# Tuning a nanobody against a bacterial glutaredoxin

A glutamate on one helix of the target, a glutaredoxin from Gammaproteobacteria, offers its charged side chain to the backbone of a nanobody loop. Beside it lie strands bearing isoleucines, aromatic residues and a histidine. All structures here are predictions, and every effect on binding is computed rather than measured.

Target sequence: MSEIIIYAKDYCPYCKTAKALMKSLNWQFHEIDVTHNATAFAEMVSLSQRKTVPQIFIKGEHIGGCDDFKAYLKQRGALSVSGDE

Starting nanobody: QVQLVESGGGSVQAGGSLRLSCAASGNISNIKTMGWFRQAPGKEREGVAALSLSSGSTYYADSVKGRFTVSLDNAKNTVYLQMNSLKPEDTALYYCAASRMGIVALIESERFADYWGQGTQVTVSA

Numbering runs sequentially along each chain, not by an antibody scheme. The nanobody starts out binding mainly through its CDR3 loop, where the backbone of residues 103 to 105 hydrogen-bonds to that glutamate, the target's Glu43. Each variant is built on the best design so far, and mutations lie in CDR3 unless noted.

## 1. V104A/E108Q

The binder's Val104 nestles among target Ile32, Thr39, Ala40 and Glu43, while its Glu108 hydrogen-bonds to target His30. In simulations of the complex, this variant binds far less favorably than the starting design.

No reliable pose emerges. Alanine may leave valine's niche underfilled, though the two mutations cannot be separated here.

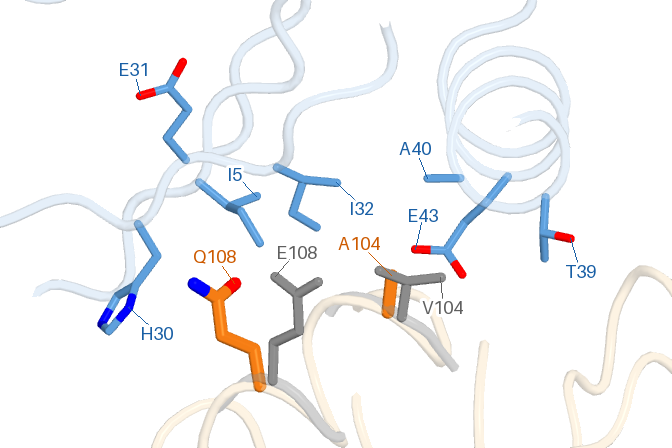
V104A/E108Q near target His30, Ile32 and Glu43, with old side chains gray, new ones orange and target residues blue. Dashes in these pictures mark polar contacts in a single prediction; a bond that most other predictions lack is treated as absent in the text.

## 2. I103R/A105F

The binder's Ile103 and Ala105 both hold target Glu43 through their backbone. For this variant, binding is expected to be much weaker than for the starting design.

The model cannot place it with confidence. Backbone bonds need a precise loop shape, which either new side chain could disturb.

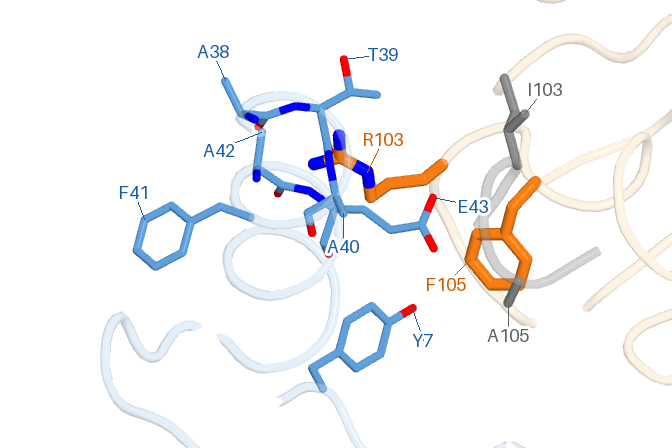
I103R/A105F laid onto the earlier design's pose, near target Tyr7, Ala40 and Glu43.

## 3. K32Y/E108Q

The binder's Lys32, in CDR1, only grazes target Leu47, and its Glu108 bonds to target His30. With the starting design as the baseline, K32Y/E108Q raises predicted affinity, and both mutations carry forward.

Tyr32 lies against target Ser46 and Leu47 and hydrogen-bonds to the serine, while Gln108 keeps the histidine bond. The ring plausibly covers the helix better, and glutamine removes a negative charge near an acidic surface. Either could contribute.

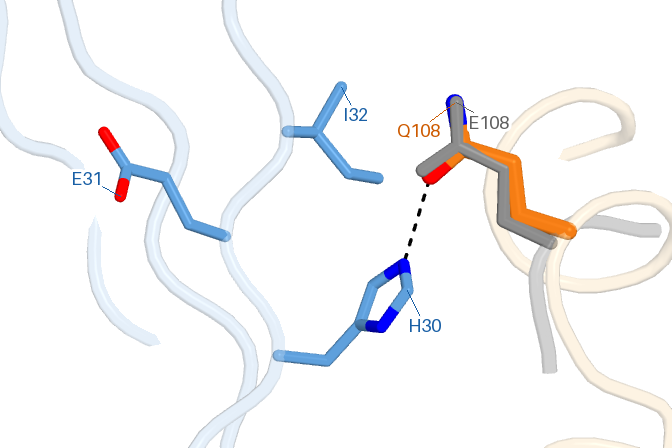
E108Q beside target His30, Glu31 and Ile32.

## 4. Y32K/Q108A

This variant replaces the binder's Tyr32, on target Ser46 and Leu47, and Gln108, bonded to target His30. Owing to Y32K/Q108A, the modelled complex weakens.

Lys32 still reaches the leucine and Ala108 rests on the histidine, but neither keeps its predecessor's hydrogen bond. These losses may together explain the drop.

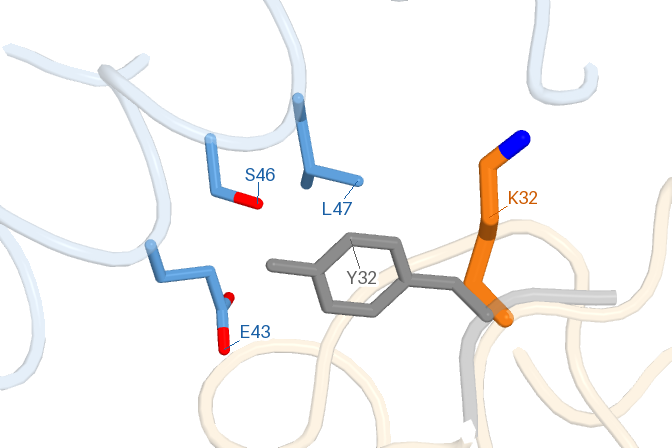
Y32K near target Glu43, Ser46 and Leu47.

## 5. R111L

The binder's Arg111 rests on the target's N-terminal Met1. The predicted effect of R111L is that binding gets much weaker.

Leu111 merely brushes target Met1, Glu3 and His30. Gln108 trades target His30 for the backbone of Glu31, and the binder's Met101 loses target Ile5, although Phe112 gains target Ile4. Leucine may offer too little reach to support the loop.

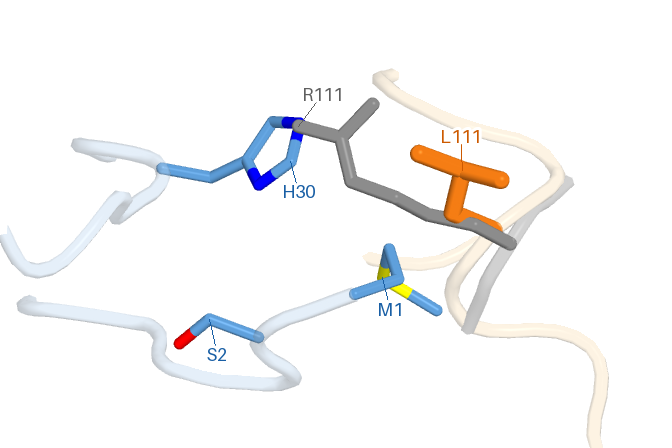
R111L near target Met1, Ser2 and His30.

## 6. G102M/V104M

The binder's Gly102 lies just within reach of target Glu43 and Leu47, and Val104 fills its niche between helix and strand. Simulations show this variant binding far less favorably than the best design so far.

Its position on the target is uncertain. Methionine could crowd either spot, and glycine may permit a bend that other residues resist.

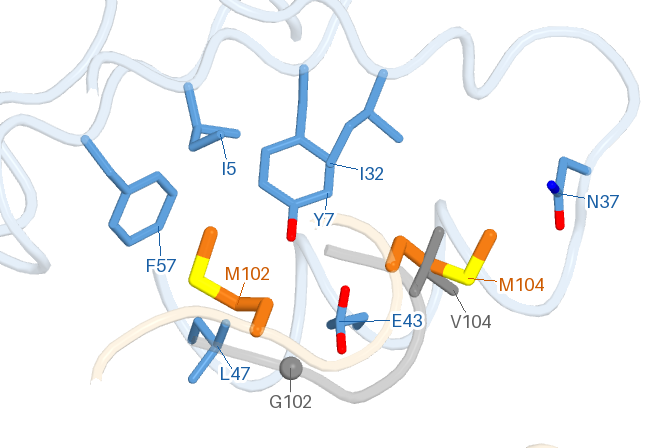
G102M/V104M near target Ile32, Glu43, Leu47 and Phe57.

## 7. I103V/F112L

The binder's Ile103 makes a backbone bond to target Glu43, and Phe112 covers target Glu3, Ile5 and His30. We'd expect this variant to bind more weakly than the best design so far.

Val103 keeps the bond, while Leu112 gives up the histidine to the binder's Gln108 and Ser109. Val104 also slips off target Ile32, a possible cause that cannot be assigned to either mutation.

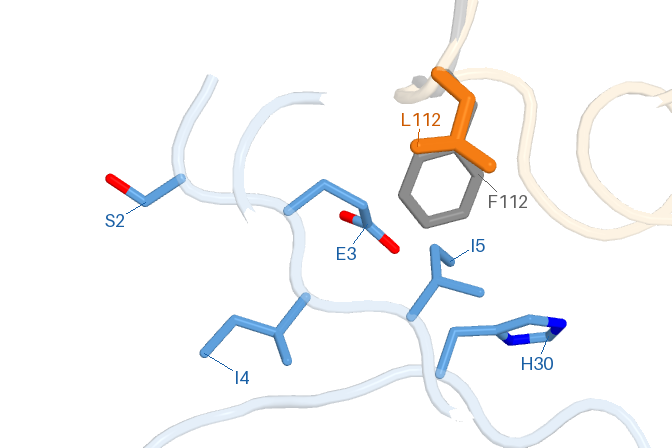
F112L near target Glu3, Ile5 and His30.

## 8. V104R/Q108Y

Here the binder's Val104, tucked against the target helix, and Gln108, bonded to target His30, both grow. Relative to the best design so far, V104R/Q108Y sharply lowers predicted affinity.

No dependable complex is found. A long, charged arginine probably suits valine's small niche poorly; the tyrosine's part is unknown.

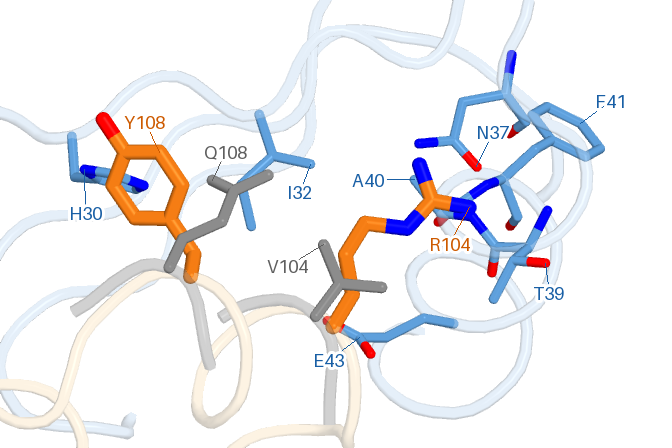
V104R/Q108Y laid onto the earlier design's pose, near target His30, Ile32, Ala40 and Glu43.

## 9. V104S

Only the binder's Val104 changes, at its seat among target Ile32, Thr39, Ala40 and Glu43. Owing to V104S, the modelled complex weakens greatly.

Ser104 adds a hydrogen bond to target Glu43 but loses Thr39 and Ala40, and the binder's Ala105 lets go of the glutamate. A new polar contact apparently cannot replace a snug nonpolar fit.

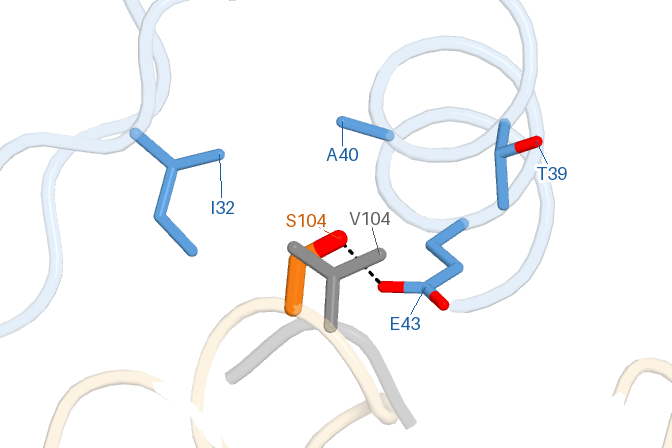
V104S among target Ile32, Thr39, Ala40 and Glu43.

## 10. V104G/F112I

The binder's Val104 sits in its niche, and Phe112 lies over target Glu3, Ile5 and His30. The predicted effect of V104G/F112I is that binding gets much weaker.

The pose is unresolved. Glycine would empty the niche and loosen the loop, consistent with the serine result, though Ile112 may contribute.

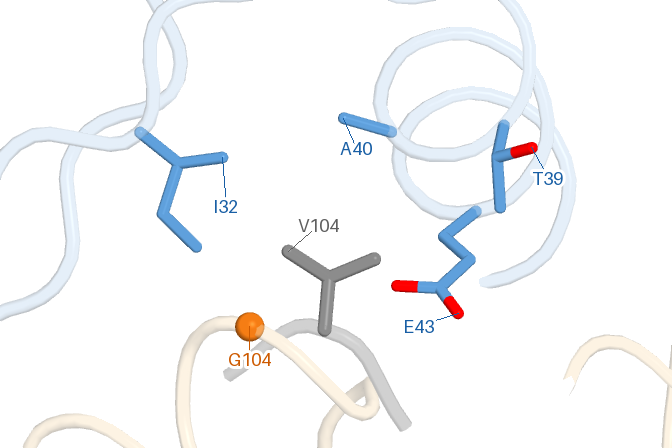
V104G near target Ile32, Thr39, Ala40 and Glu43.

## 11. A105Y

The binder's Ala105 meets target Glu43 through its backbone. In simulations, the A105Y variant binds far less favorably than the best design so far.

The model settles on no convincing arrangement. Together with the earlier phenylalanine variant, this suggests there is no room here for an aromatic ring.

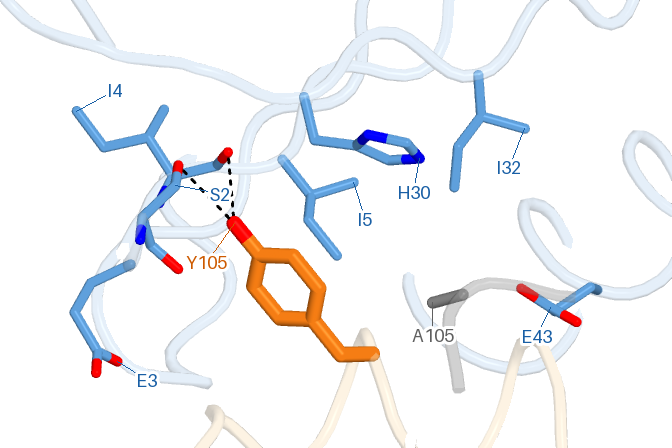
A105Y near target Ile5, His30, Ile32 and Glu43.

## 12. V104L

The binder's Val104, touching target Ile32, Thr39, Ala40 and Glu43, gains one carbon. For V104L, we'd expect binding to be much weaker than for the best design so far.

Leu104 loses target Thr39, and Ala105 again drops its bond to target Glu43. A new bond from the binder's Ser54 to target Ser46 does not make up for it. The niche seems to select for shape as well as hydrophobicity.

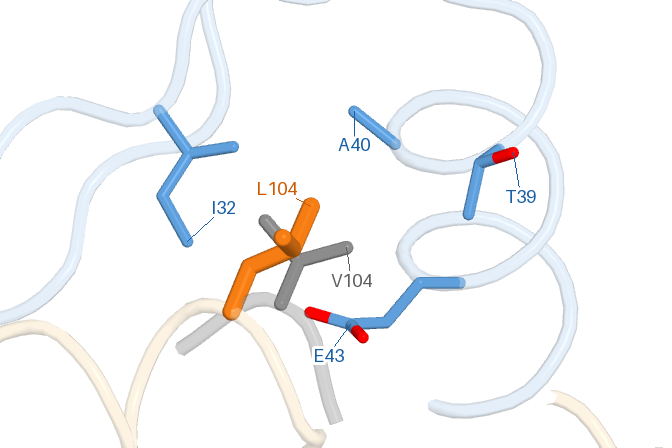
V104L among target Ile32, Thr39, Ala40 and Glu43.

## 13. F112T

The binder's Phe112 spreads across target Glu3, Ile5 and His30. With the best design so far as the baseline, F112T raises predicted affinity and carries forward.

Thr112 keeps the glutamate and isoleucine contacts. Elsewhere, the binder's Arg100 gains a salt bridge to target Glu61, Met101 reaches target Gly60, and Gln108 settles against target His30. A compact, partly polar side chain may let the whole loop seat better.

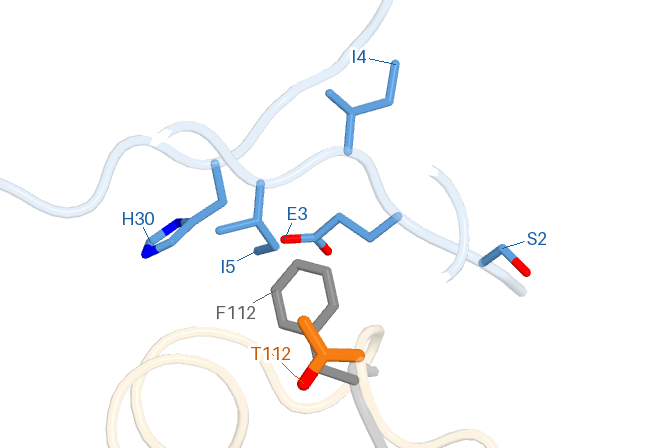
F112T near target Glu3, Ile5 and His30.

## 14. S109Y/R111W

The binder's Ser109 hydrogen-bonds to target Glu3 and touches His30, while Arg111 now leans on that same glutamate. Owing to S109Y/R111W, the modelled complex strengthens, and both mutations are kept.

Tyr109 lies across target Ile5, His30, Glu31 and Ile32 and bonds to the Glu31 backbone. Trp111 covers target Glu3, Ile4, Ile5 and His30. Broad rings on these strands probably outweigh Gln108's lost histidine contacts, though neither ring is tested alone.

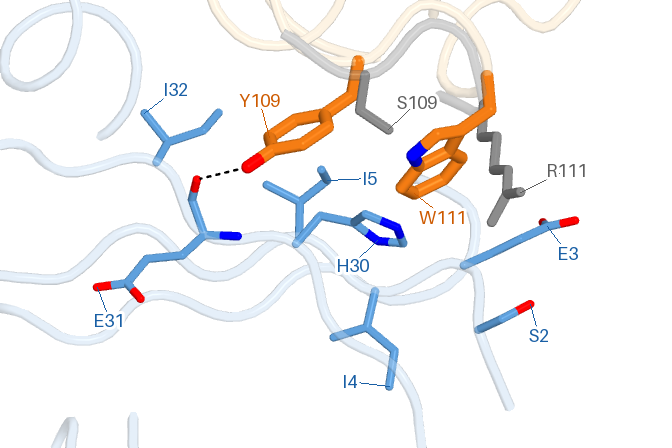
S109Y/R111W over target Glu3, Ile5, His30, Glu31 and Ile32.

## 15. R100Y/G102D

The binder's Arg100 bonds to the backbone of target Lys59 and pairs with Glu61, while Gly102 skirts target Glu43 and Leu47. The computed effect of R100Y/G102D is that binding gets far weaker.

No trustworthy pose results. Tyrosine cannot form the salt bridge, and aspartate would bring negative charge near target Glu43; either could be costly.

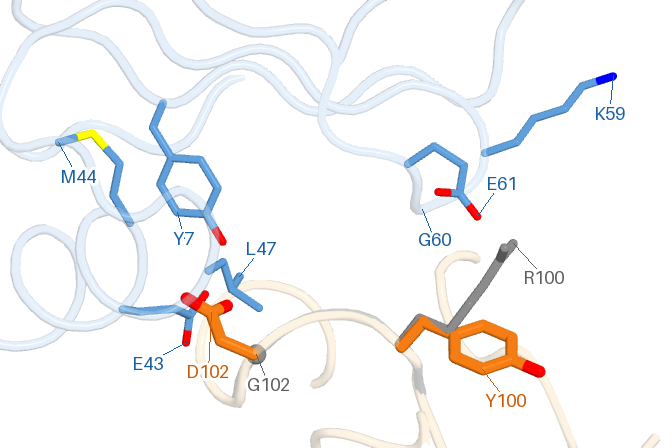
R100Y/G102D laid onto the earlier design's pose, near target Glu43, Lys59 and Glu61.

## 16. G102L/Y109N

The binder's Gly102 sits close to the target helix, and Tyr109 spans target Ile5 and His30 to Ile32. Simulations have this variant binding much less favorably than the best design so far.

Its placement is unreliable. Leucine may crowd the helix, while asparagine would give up the ring's broad coverage.

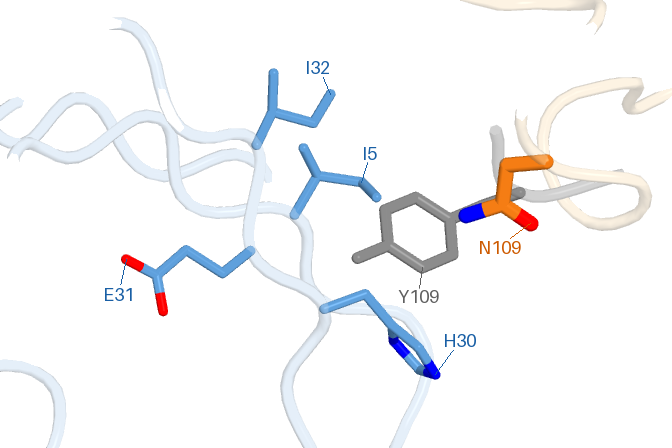
Y109N laid onto the earlier design's pose, near target Ile5, His30, Glu31 and Ile32.

## 17. I103E

The binder's Ile103 hydrogen-bonds to target Glu43 through its backbone. For I103E, binding is expected to be far weaker than for the best design so far.

The model finds no firm pose. Repulsion between the glutamates is plausible, but an arginine variant also fared badly, so isoleucine's nonpolar bulk may be what shapes the loop.

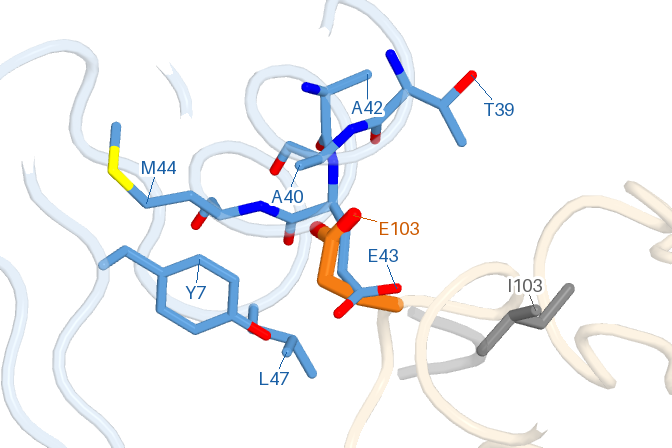
I103E laid onto the earlier design's pose, near target Ala40, Glu43 and Leu47.

## 18. G102Y/I103R

The binder's Gly102 and Ile103 both border target Glu43. Against the best design so far, G102Y/I103R greatly lowers predicted affinity.

The complex is poorly defined. Any attraction between arginine and glutamate seems insufficient to offset added bulk in this tight stretch.

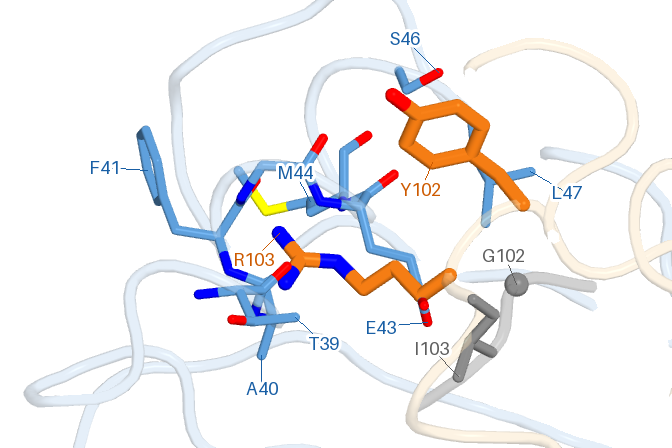
G102Y/I103R laid onto the earlier design's pose, near target Glu43, Ser46 and Leu47.

## 19. V104L/T112S

The binder's Val104 occupies its niche, and Thr112 now rests on target Ile5. Owing to V104L/T112S, the modelled complex weakens.

Leu104 loses target Ile32, Ser112 scarcely reaches Ile5, and the binder's Met101 leaves target Tyr7, although it and Arg100 gain target Gly60. Leucine's earlier result makes it a suspect, but threonine's missing methyl may matter too.

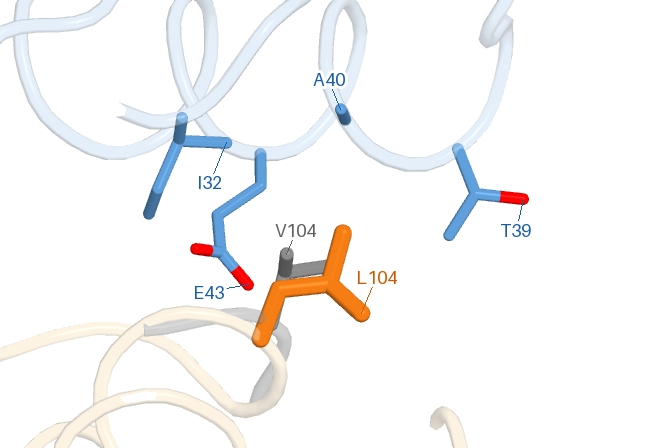
V104L among target Ile32, Thr39, Ala40 and Glu43.

## The final design

The best design overall is variant 14, carrying K32Y/E108Q/S109Y/R111W/F112T. Its interface is confidently modelled, and it is predicted to bind far better than the start.

Final nanobody: QVQLVESGGGSVQAGGSLRLSCAASGNISNIYTMGWFRQAPGKEREGVAALSLSSGSTYYADSVKGRFTVSLDNAKNTVYLQMNSLKPEDTALYYCAASRMGIVALIQYEWTADYWGQGTQVTVSA

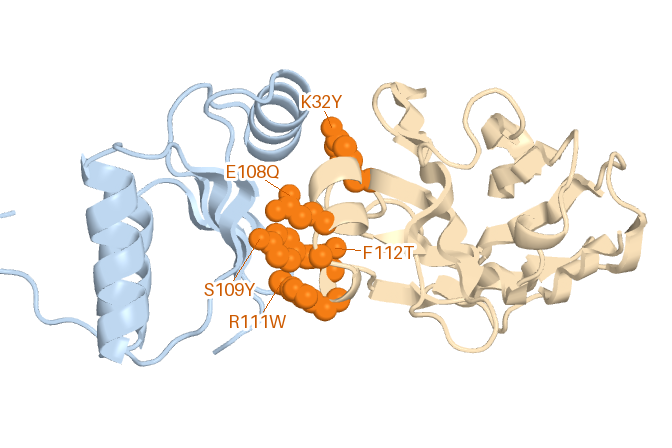
The final complex, with the target pale blue, the binder pale orange and side chains that differ from the start as orange spheres.

## What this target wants

The predictions favor a compact Gly102, Ile103, Val104, Ala105 stretch in the binder, presenting its backbone to target Glu43. Position 104 needs valine's size and shape: every variant that replaces it fares worse. Avoid aromatics at 105 and charge at 103. Bulk at 102 also looks risky, although it is only tested alongside other mutations.

Around that core, the predictions favor the binder's Tyr109 and Trp111 together on the target's strands, with a small threonine at 112 beside target Ile5, and disfavor leucine at 111. The binder's Tyr32, on target Ser46 and Leu47, is favored together with a neutral Gln108, which ends up bonded to the backbone of target Glu31. On the far side, the favored design keeps Arg100 paired with target Glu61 and the nonpolar Met101 against target Ile5, Tyr7 and Phe57.